Biochemist: The target is NifQ, a nitrogen fixation protein from Rhodospirillales, or possibly one domain of it.

Its sequence: MPPPYGPDLSPCGADSLDTYLFGRILALAATAPARPLTAATGLTRAALERLLRRHLPDRLALLDAVPPDAGTGEDAPEEPDLRQLLLEHGATGAEEEVWLAAIVARRSLEPNHLWQDLGLASRADLNALFRRHFPALVRRNAGDMKWKKFFYRELCRREGMLICKSPNCEVCTDVHACFGQEDGPALLTGLWR

The starting 63-residue minibinder: MKASRIEEDDDGDILLAVAITDKDGRRRKVYAAGTREQVIEFVEEYLERDDVPELREVLERLR

In silico complex, binder last:
């Protein structure tokens, strides 16, 4: 029987995937000069400390620039609903899902593709994140729609509003607008280390 | 919480999120995605049915 994982899918086992993902996420989020890490991630200082101690204990110094009373910043209108959407589709109820729901909701407000704004190396990394932590969302996005667009369509459905129509991927006058590759450079240009 | 957010994605679509208080006094979220013209039309149609100031402000920003 073939192994389920190749060298390009994950650095190591399941714990190594989380360490890898959080390492890249926090590395990019920490580069934002205008915001403390709490605001960049949507996580409290206490949550960031727990995350770092569990997954990146050699990076605890990232908290040195975060004031003890720093807030998580003001929510955009969609953030509470995005967090709820993600948590409802979590794999196990693990604390990592709570942290990732906040992170994904906050980083979705940035202007690039979601994988880029999460500091990941590719859309494949983002799909690995969702398969591990939110597999029910992967099943709902079986058509592999661009993730931010998929989120807004799901939020439209959940609010009982009129179904968002355009570009109407079901009518598909331009299927590439909904399902094309998310090309572009990784935003982490310097290697973490 | 911010009252509204308007973003243009890399496909040229508008992504809209707005917190409103509807005519019944309920807090609601209004989400839309589409071309600028389609989002404008959606907001105009909503305002015909429920003239909320939050969407009036959004309409001015879209135009």
């Amino acid at each position: 029987m073939p192994p389920p994982y190749g060298p390009d899918l994950s650095p190591c086992g399941a714990d190594s995937l989380d360490t890898y993902l959080f390492g890249r996420i926090l590395a990019l989020a920490a580069t934002a000069p205008a915001r403390p890490l709490t605001a960049a991630t949507g996580l409290t200082r206490a949550a960031l400390e727990r995350l770092l101690r569990r997954h990146l204990p050699d990076r605890l110094a990232l908290l040195d620039a975060v004031p003890p009373d720093a807030g998580t910043g003001e929510d955009a209108p969609e953030e509470p609903d995005l967090r709820q959407l993600l948590l409802e589709h979590g794999a196990t109820g693990a604390e990592e899902e709570v942290w990732l729901a906040a992170i994904v909701a906050r980083r979705s407000l940035e202007p690039n593709h979601l994988w880029q704004d999460l500091g990941l190396a590719s859309r494949a990394d983002l799909n690995a994140l969702f398969r591990r932590h939110f597999p029910a969302l992967v099943r709902r996005n079986a058509g592999d729609m661009k993730w931010k667009k998929f989120f807004y369509r799901e939020l439209c459905r959940r609010e009982g509003m009129l179904i968002c129509k355009s570009p109407n991927c079901e009518v598909c006058t331009d299927v590439h607008a909904c399902f094309g590759q998310e090309d572009g450079p990784a935003l982490l240009t310097g290697l973490w280390r | 919480m911010k009252a509204s957010r308007i973003e243009e994605d890399d496909d040229g679509d508008i992504l809209l999120a707005v917190a409103i208080t509807d005519k019944d006094g309920r807090r609601r979220k209004v989400y839309a995605a589409g071309t600028r013209e389609q989002v404008i039309e959606f907001v105009e149609e909503y305002l015909e049915r429920d003239d909320v100031p939050e969407l009036r402000e959004v309409l001015e920003r879209l135009r």

What is the site like?

Structural biologist: It spans helices and loops, with an acidic stretch around Glu74 to Asp81 and a region containing Lys146, Lys149 and Tyr152. All structures here are computed, and each mutation's effect is inferred from them rather than measured.

Biochemist: With the starting binder as the baseline, what do p.Lys2Ser and p.Tyr31His do?

Structural biologist: Predicted binding is reduced. Ser2 loses the backbone hydrogen bonds to target Glu74 and Asp75. On the third strand, the smaller His31 gives up target Tyr152 and hydrogen-bonds to Glu159 instead of Asp81. Either change could be responsible.

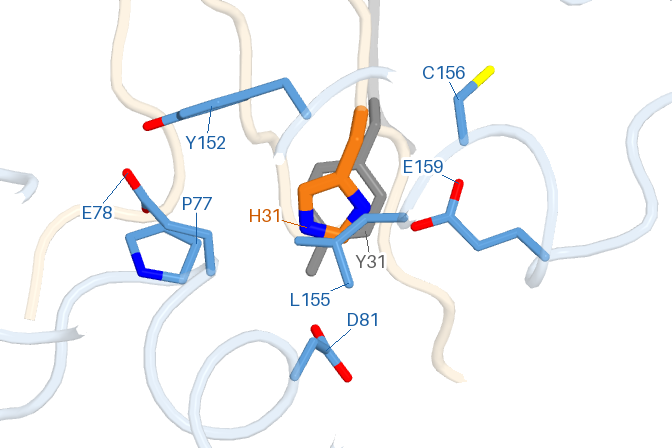
p.Tyr31His near target Asp81, Tyr152 and Glu159, with the old side chain gray, the new orange and target residues blue. Each close-up shows one of several predicted models, with close polar atoms joined by dashes; the text goes by what most predictions agree on, which may be fewer bonds.

Biochemist: What about p.Met1Thr with p.Ala32Ile?

Structural biologist: Predicted binding is essentially unchanged, so the baseline stays. The shorter Thr1 loses target Pro77 and Pro80, while Ile32 reaches target Ser166, perhaps compensating.

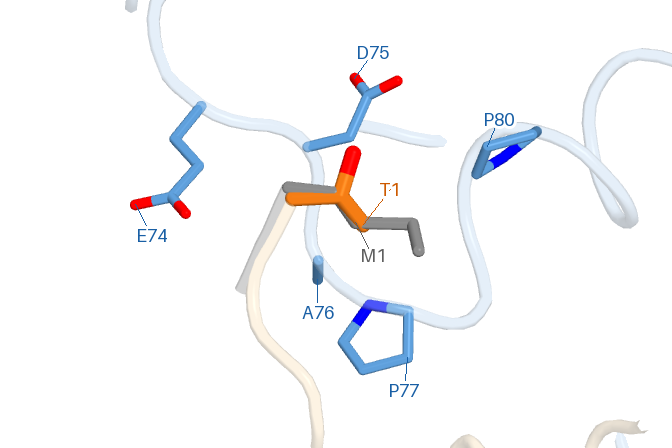
p.Met1Thr beside target Asp75, Pro77 and Pro80.

Biochemist: And p.Arg5Lys with p.Ala17Tyr?

Structural biologist: They reduce predicted binding. On the first strand, Lys5 keeps the salt bridge to target Glu78 but loses Leu109. On the second, Ala17 sits against target Pro77 and Glu78, whereas tyrosine contacts only Pro77. The binder shifts, suggesting the ring may not fit.

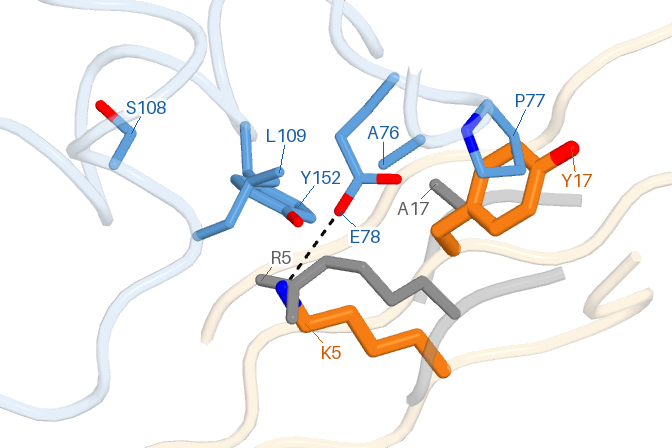
p.Arg5Lys and p.Ala17Tyr near target Pro77, Glu78 and Leu109.

Biochemist: Next, p.Leu15Phe and p.Gln38Glu?

Structural biologist: Predicted binding improves, and both enter the baseline. On the second strand, Leu15 contacts target Tyr152; phenylalanine's broader face adds Lys148 and Lys149. Binder residues 31 and 33 also gain backbone hydrogen bonds to target Lys165. Helical Glu38 brings like charge near target Asp174, so the ring seems the likelier contributor, though it isn't isolated.

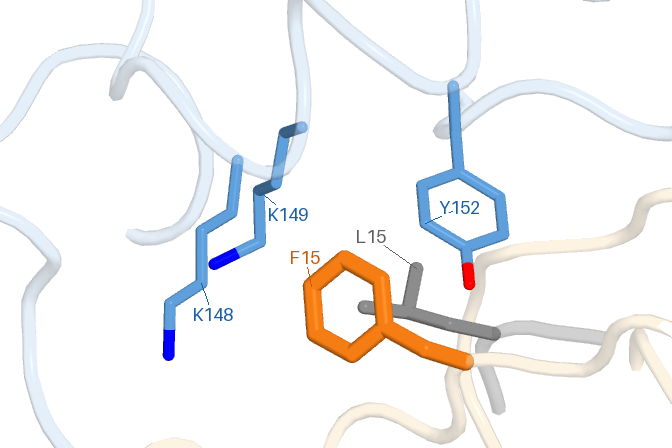
p.Leu15Phe with target Lys148, Lys149 and Tyr152.

Biochemist: How do p.Met1Tyr and p.Tyr31Lys fare?

Structural biologist: Predicted binding is sharply reduced. Lys31 forms salt bridges with target Asp81 and Glu159 but loses the ring's contacts with Glu78, Tyr152 and Leu162. Tyr1 trades target Asp75 and Pro77 for Leu109, the binder moves, and its Lys2 loses its backbone bonds. Charge pairing apparently cannot cover these losses.

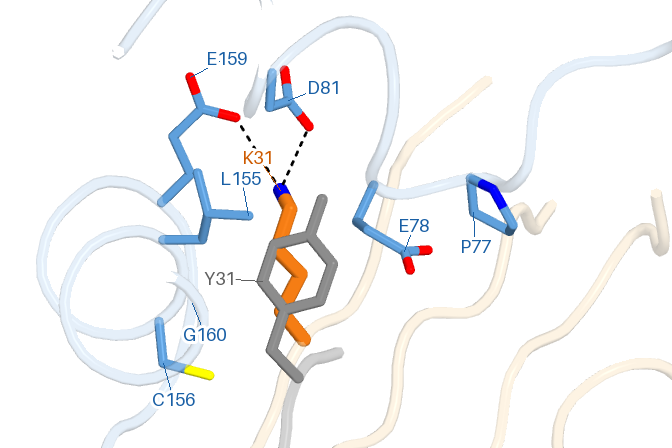
p.Tyr31Lys near target Asp81, Leu155 and Glu159.

Biochemist: What happens with p.Asp11Glu and p.Ala17Ile?

Structural biologist: Again, a large reduction in predicted binding. The binder's loop residue Asp11 pairs with target Lys146 and Lys149; glutamate, equally charged but longer, loses both and rests against Ala177. Ile17 keeps alanine's partners, but the binder is displaced, possibly by the added bulk.

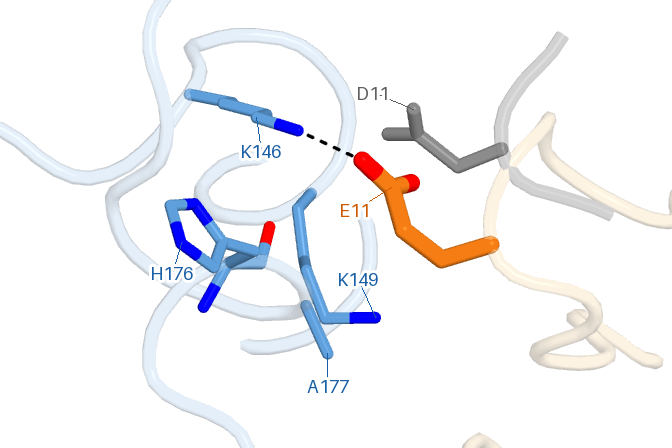
p.Asp11Glu near target Lys146, Lys149 and Ala177.

Biochemist: And p.Ala17Leu with p.Glu38Asp?

Structural biologist: Predicted binding falls steeply. Asp38 no longer approaches target Asp174, which should be harmless. Leu17 still meets target Pro77 and Glu78, but the binder shifts and its Lys2 loses its backbone bonds. Every larger residue at 17 has accompanied a shift, so I infer that space is tight.

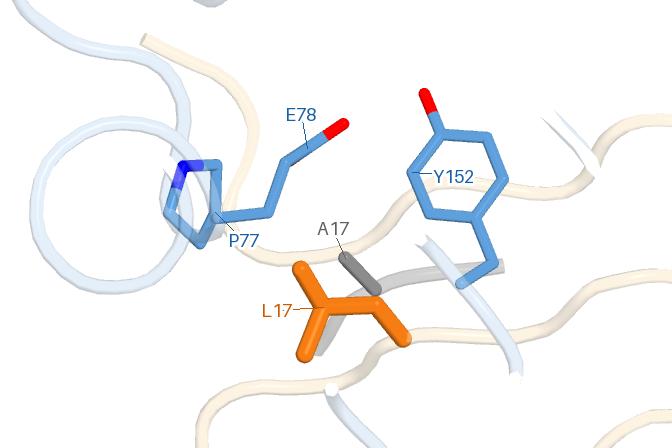
p.Ala17Leu beside target Pro77 and Glu78.

Biochemist: What do p.Arg28Met and p.Phe42Asp give?

Structural biologist: Reduced predicted binding. Position 28 only grazes the target either way. Phe42, on the binder's helix, lies against target Ile163, Cys164 and Lys165, and a small, charged aspartate hardly engages that partly nonpolar stretch. Binder Tyr31 also loses its backbone bond to Lys165.

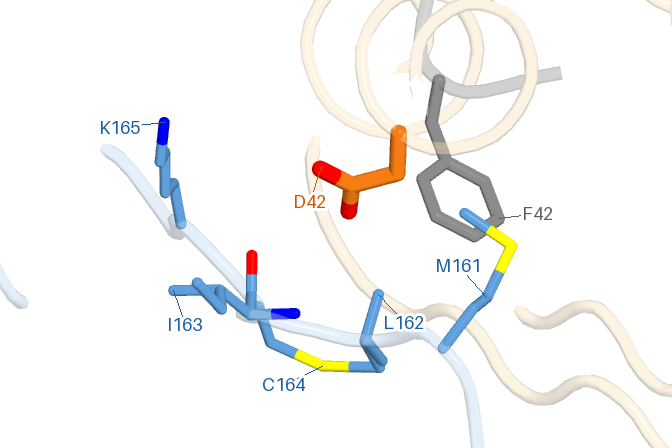
p.Phe42Asp near target Ile163, Cys164 and Lys165.

Biochemist: Then p.Arg5Tyr and p.Ala33Gly?

Structural biologist: Predicted binding stays about level, and neither is kept. Tyr5 loses arginine's links to target Glu78, Leu109 and Tyr152, and Gly33 loses its bond to target Lys165. Binder Ser4 and Ile6 pick up Glu78 and Leu109, which may offset the losses.

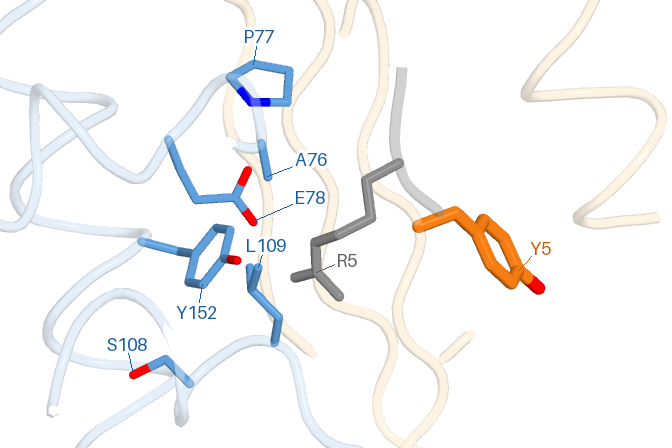
p.Arg5Tyr near target Glu78, Leu109 and Tyr152.

Biochemist: What about p.Lys2Arg with p.Ala3Lys?

Structural biologist: This pair improves predicted binding and joins the baseline. In the binder's N-terminal loop, Arg2 keeps the backbone bonds and lies more closely against target Asp75. Lys3, like alanine, just brushes target Pro77. Extra positive charge may suit this acidic stretch, although neither forms a salt bridge.

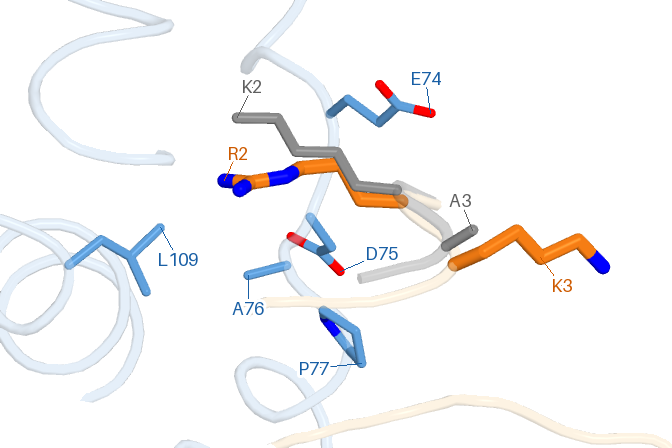
p.Lys2Arg and p.Ala3Lys beside target Glu74, Asp75 and Pro77.

Biochemist: And p.Arg2Pro with p.Ser4Ala?

Structural biologist: Predicted binding is reduced. Proline has no backbone NH to donate, and the bonds to target Glu74 and Asp75 vanish, along with binder Met1's neighboring contacts. Position 4 remains marginal, so proline is the likelier cause.

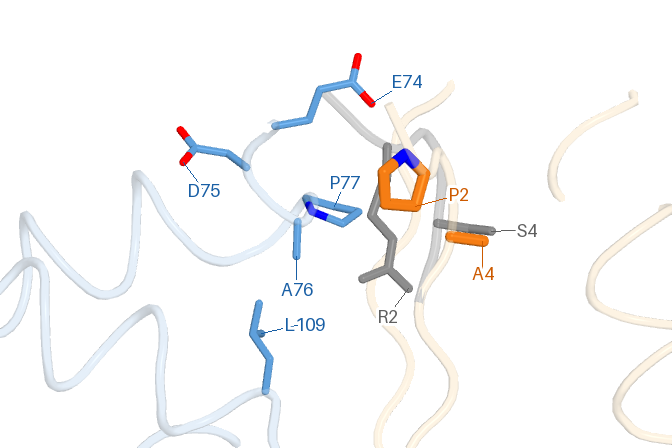
p.Arg2Pro and p.Ser4Ala near target Glu74, Asp75 and Pro77.

Biochemist: How does the round with p.Glu7Val and p.Ala33Leu go?

Structural biologist: Predicted binding is improved, and both are carried forward. Ala33, on the third strand, now makes only glancing contact; leucine reaches target Lys149, Tyr152 and Arg153. Val7 gives up a salt bridge to target Lys148 and a hydrogen bond to Tyr152. Leucine's nonpolar contact plausibly outweighs that, though the effects aren't separated.

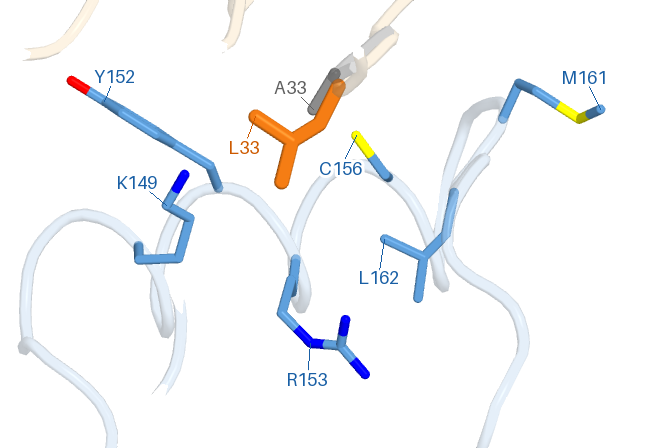
p.Ala33Leu with target Lys149, Tyr152 and Arg153.

Biochemist: Next, p.Phe15Val and p.Val18Ile?

Structural biologist: Together they reduce predicted binding. Phe15 spans target Glu78 and Tyr152, while the shorter valine reaches only Tyr152. Position 18 stays peripheral, which points to the missing ring.

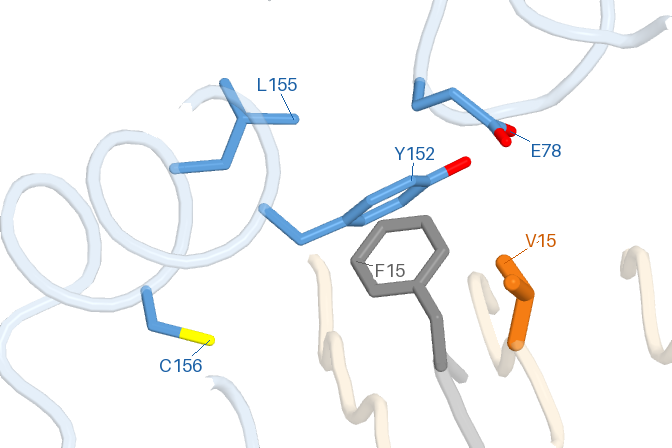
p.Phe15Val near target Glu78 and Tyr152.

Biochemist: What of p.Tyr31Phe with p.Phe42Leu?

Structural biologist: Predicted binding drops. Lacking the hydroxyl, Phe31 cannot hydrogen-bond to target Asp81, and it exchanges Cys156 and Glu159 for Tyr152 and Met161. Leu42 gains target Ile163 and Lys165, so I suspect the hydroxyl matters more.

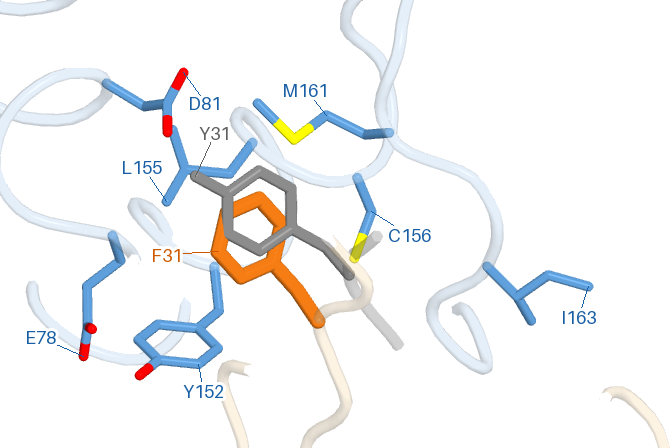
p.Tyr31Phe near target Asp81, Tyr152 and Met161.

Biochemist: And p.Arg2Lys with p.Phe15Tyr?

Structural biologist: The result is reduced predicted binding. Lys2 keeps arginine's contacts. Tyr15 leaves target Glu78 for Lys148 and Lys149, but phenylalanine has occupied that position too, so the contacts don't clearly explain it.

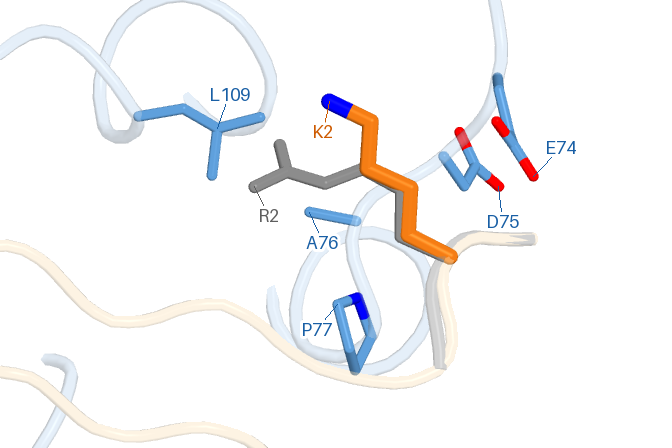
p.Arg2Lys beside target Glu74, Asp75 and Ala76.

Biochemist: What about p.Tyr31Thr and p.Leu33Asp?

Structural biologist: Predicted binding is reduced. Thr31 loses target Asp81 and only skims Leu155 and Cys156. Asp33 forms a salt bridge with target Lys149 but abandons Tyr152 and Arg153. Binder Asp9 and Asp11 lose their own salt bridges, perhaps through crowding of negative charge.

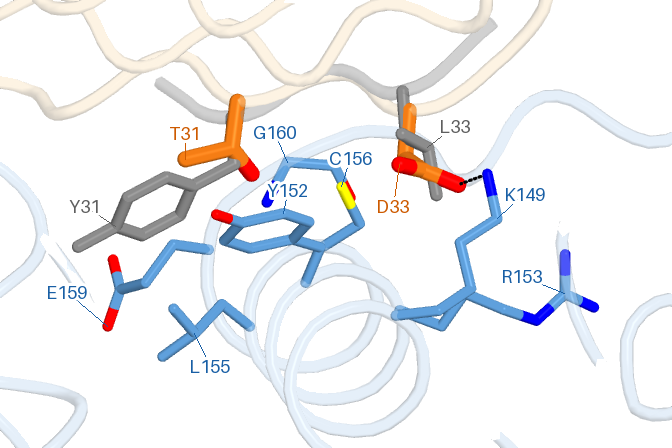
p.Leu33Asp and p.Tyr31Thr near target Lys149, Tyr152 and Leu155.

Biochemist: Which design comes out best overall?

Structural biologist: The one carrying p.Lys2Arg, p.Ala3Lys, p.Glu7Val, p.Leu15Phe, p.Ala33Leu and p.Gln38Glu. Its predicted binding is greatly improved over the start, with a confidently modelled interface.

Its sequence: MRKSRIVEDDDGDIFLAVAITDKDGRRRKVYALGTREEVIEFVEEYLERDDVPELREVLERLR

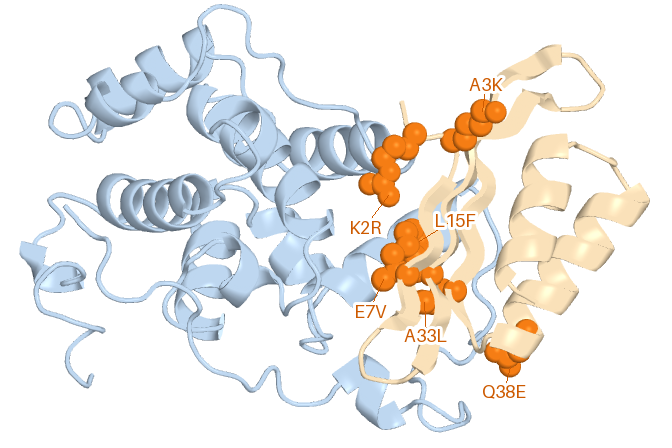
The final complex, with the target pale blue, the binder pale orange and side chains differing from the start as orange spheres.

Biochemist: So what does this target want from a binder?

Structural biologist: With the caveat that mutations came in pairs, the predictions favor phenylalanine at binder position 15 and leucine at 33, both against target Tyr152, and tyrosine at 31, bonding to target Asp81. They favor a small residue at 17 and a basic N-terminus, with Arg2's backbone bonded to target Glu74 and Asp75.

Binder Asp9, Asp11 and Asp13 pair with the target's lysines at 146 and 149, while binder Arg5 and Lys29 pair with target Glu78 and Asp81, though Arg5 looks replaceable. The predictions argue against bulk at 17, proline at 2, lengthening Asp11, and trading the large side chains at 15, 31, 33 or 42 for small or charged ones, even to gain a salt bridge.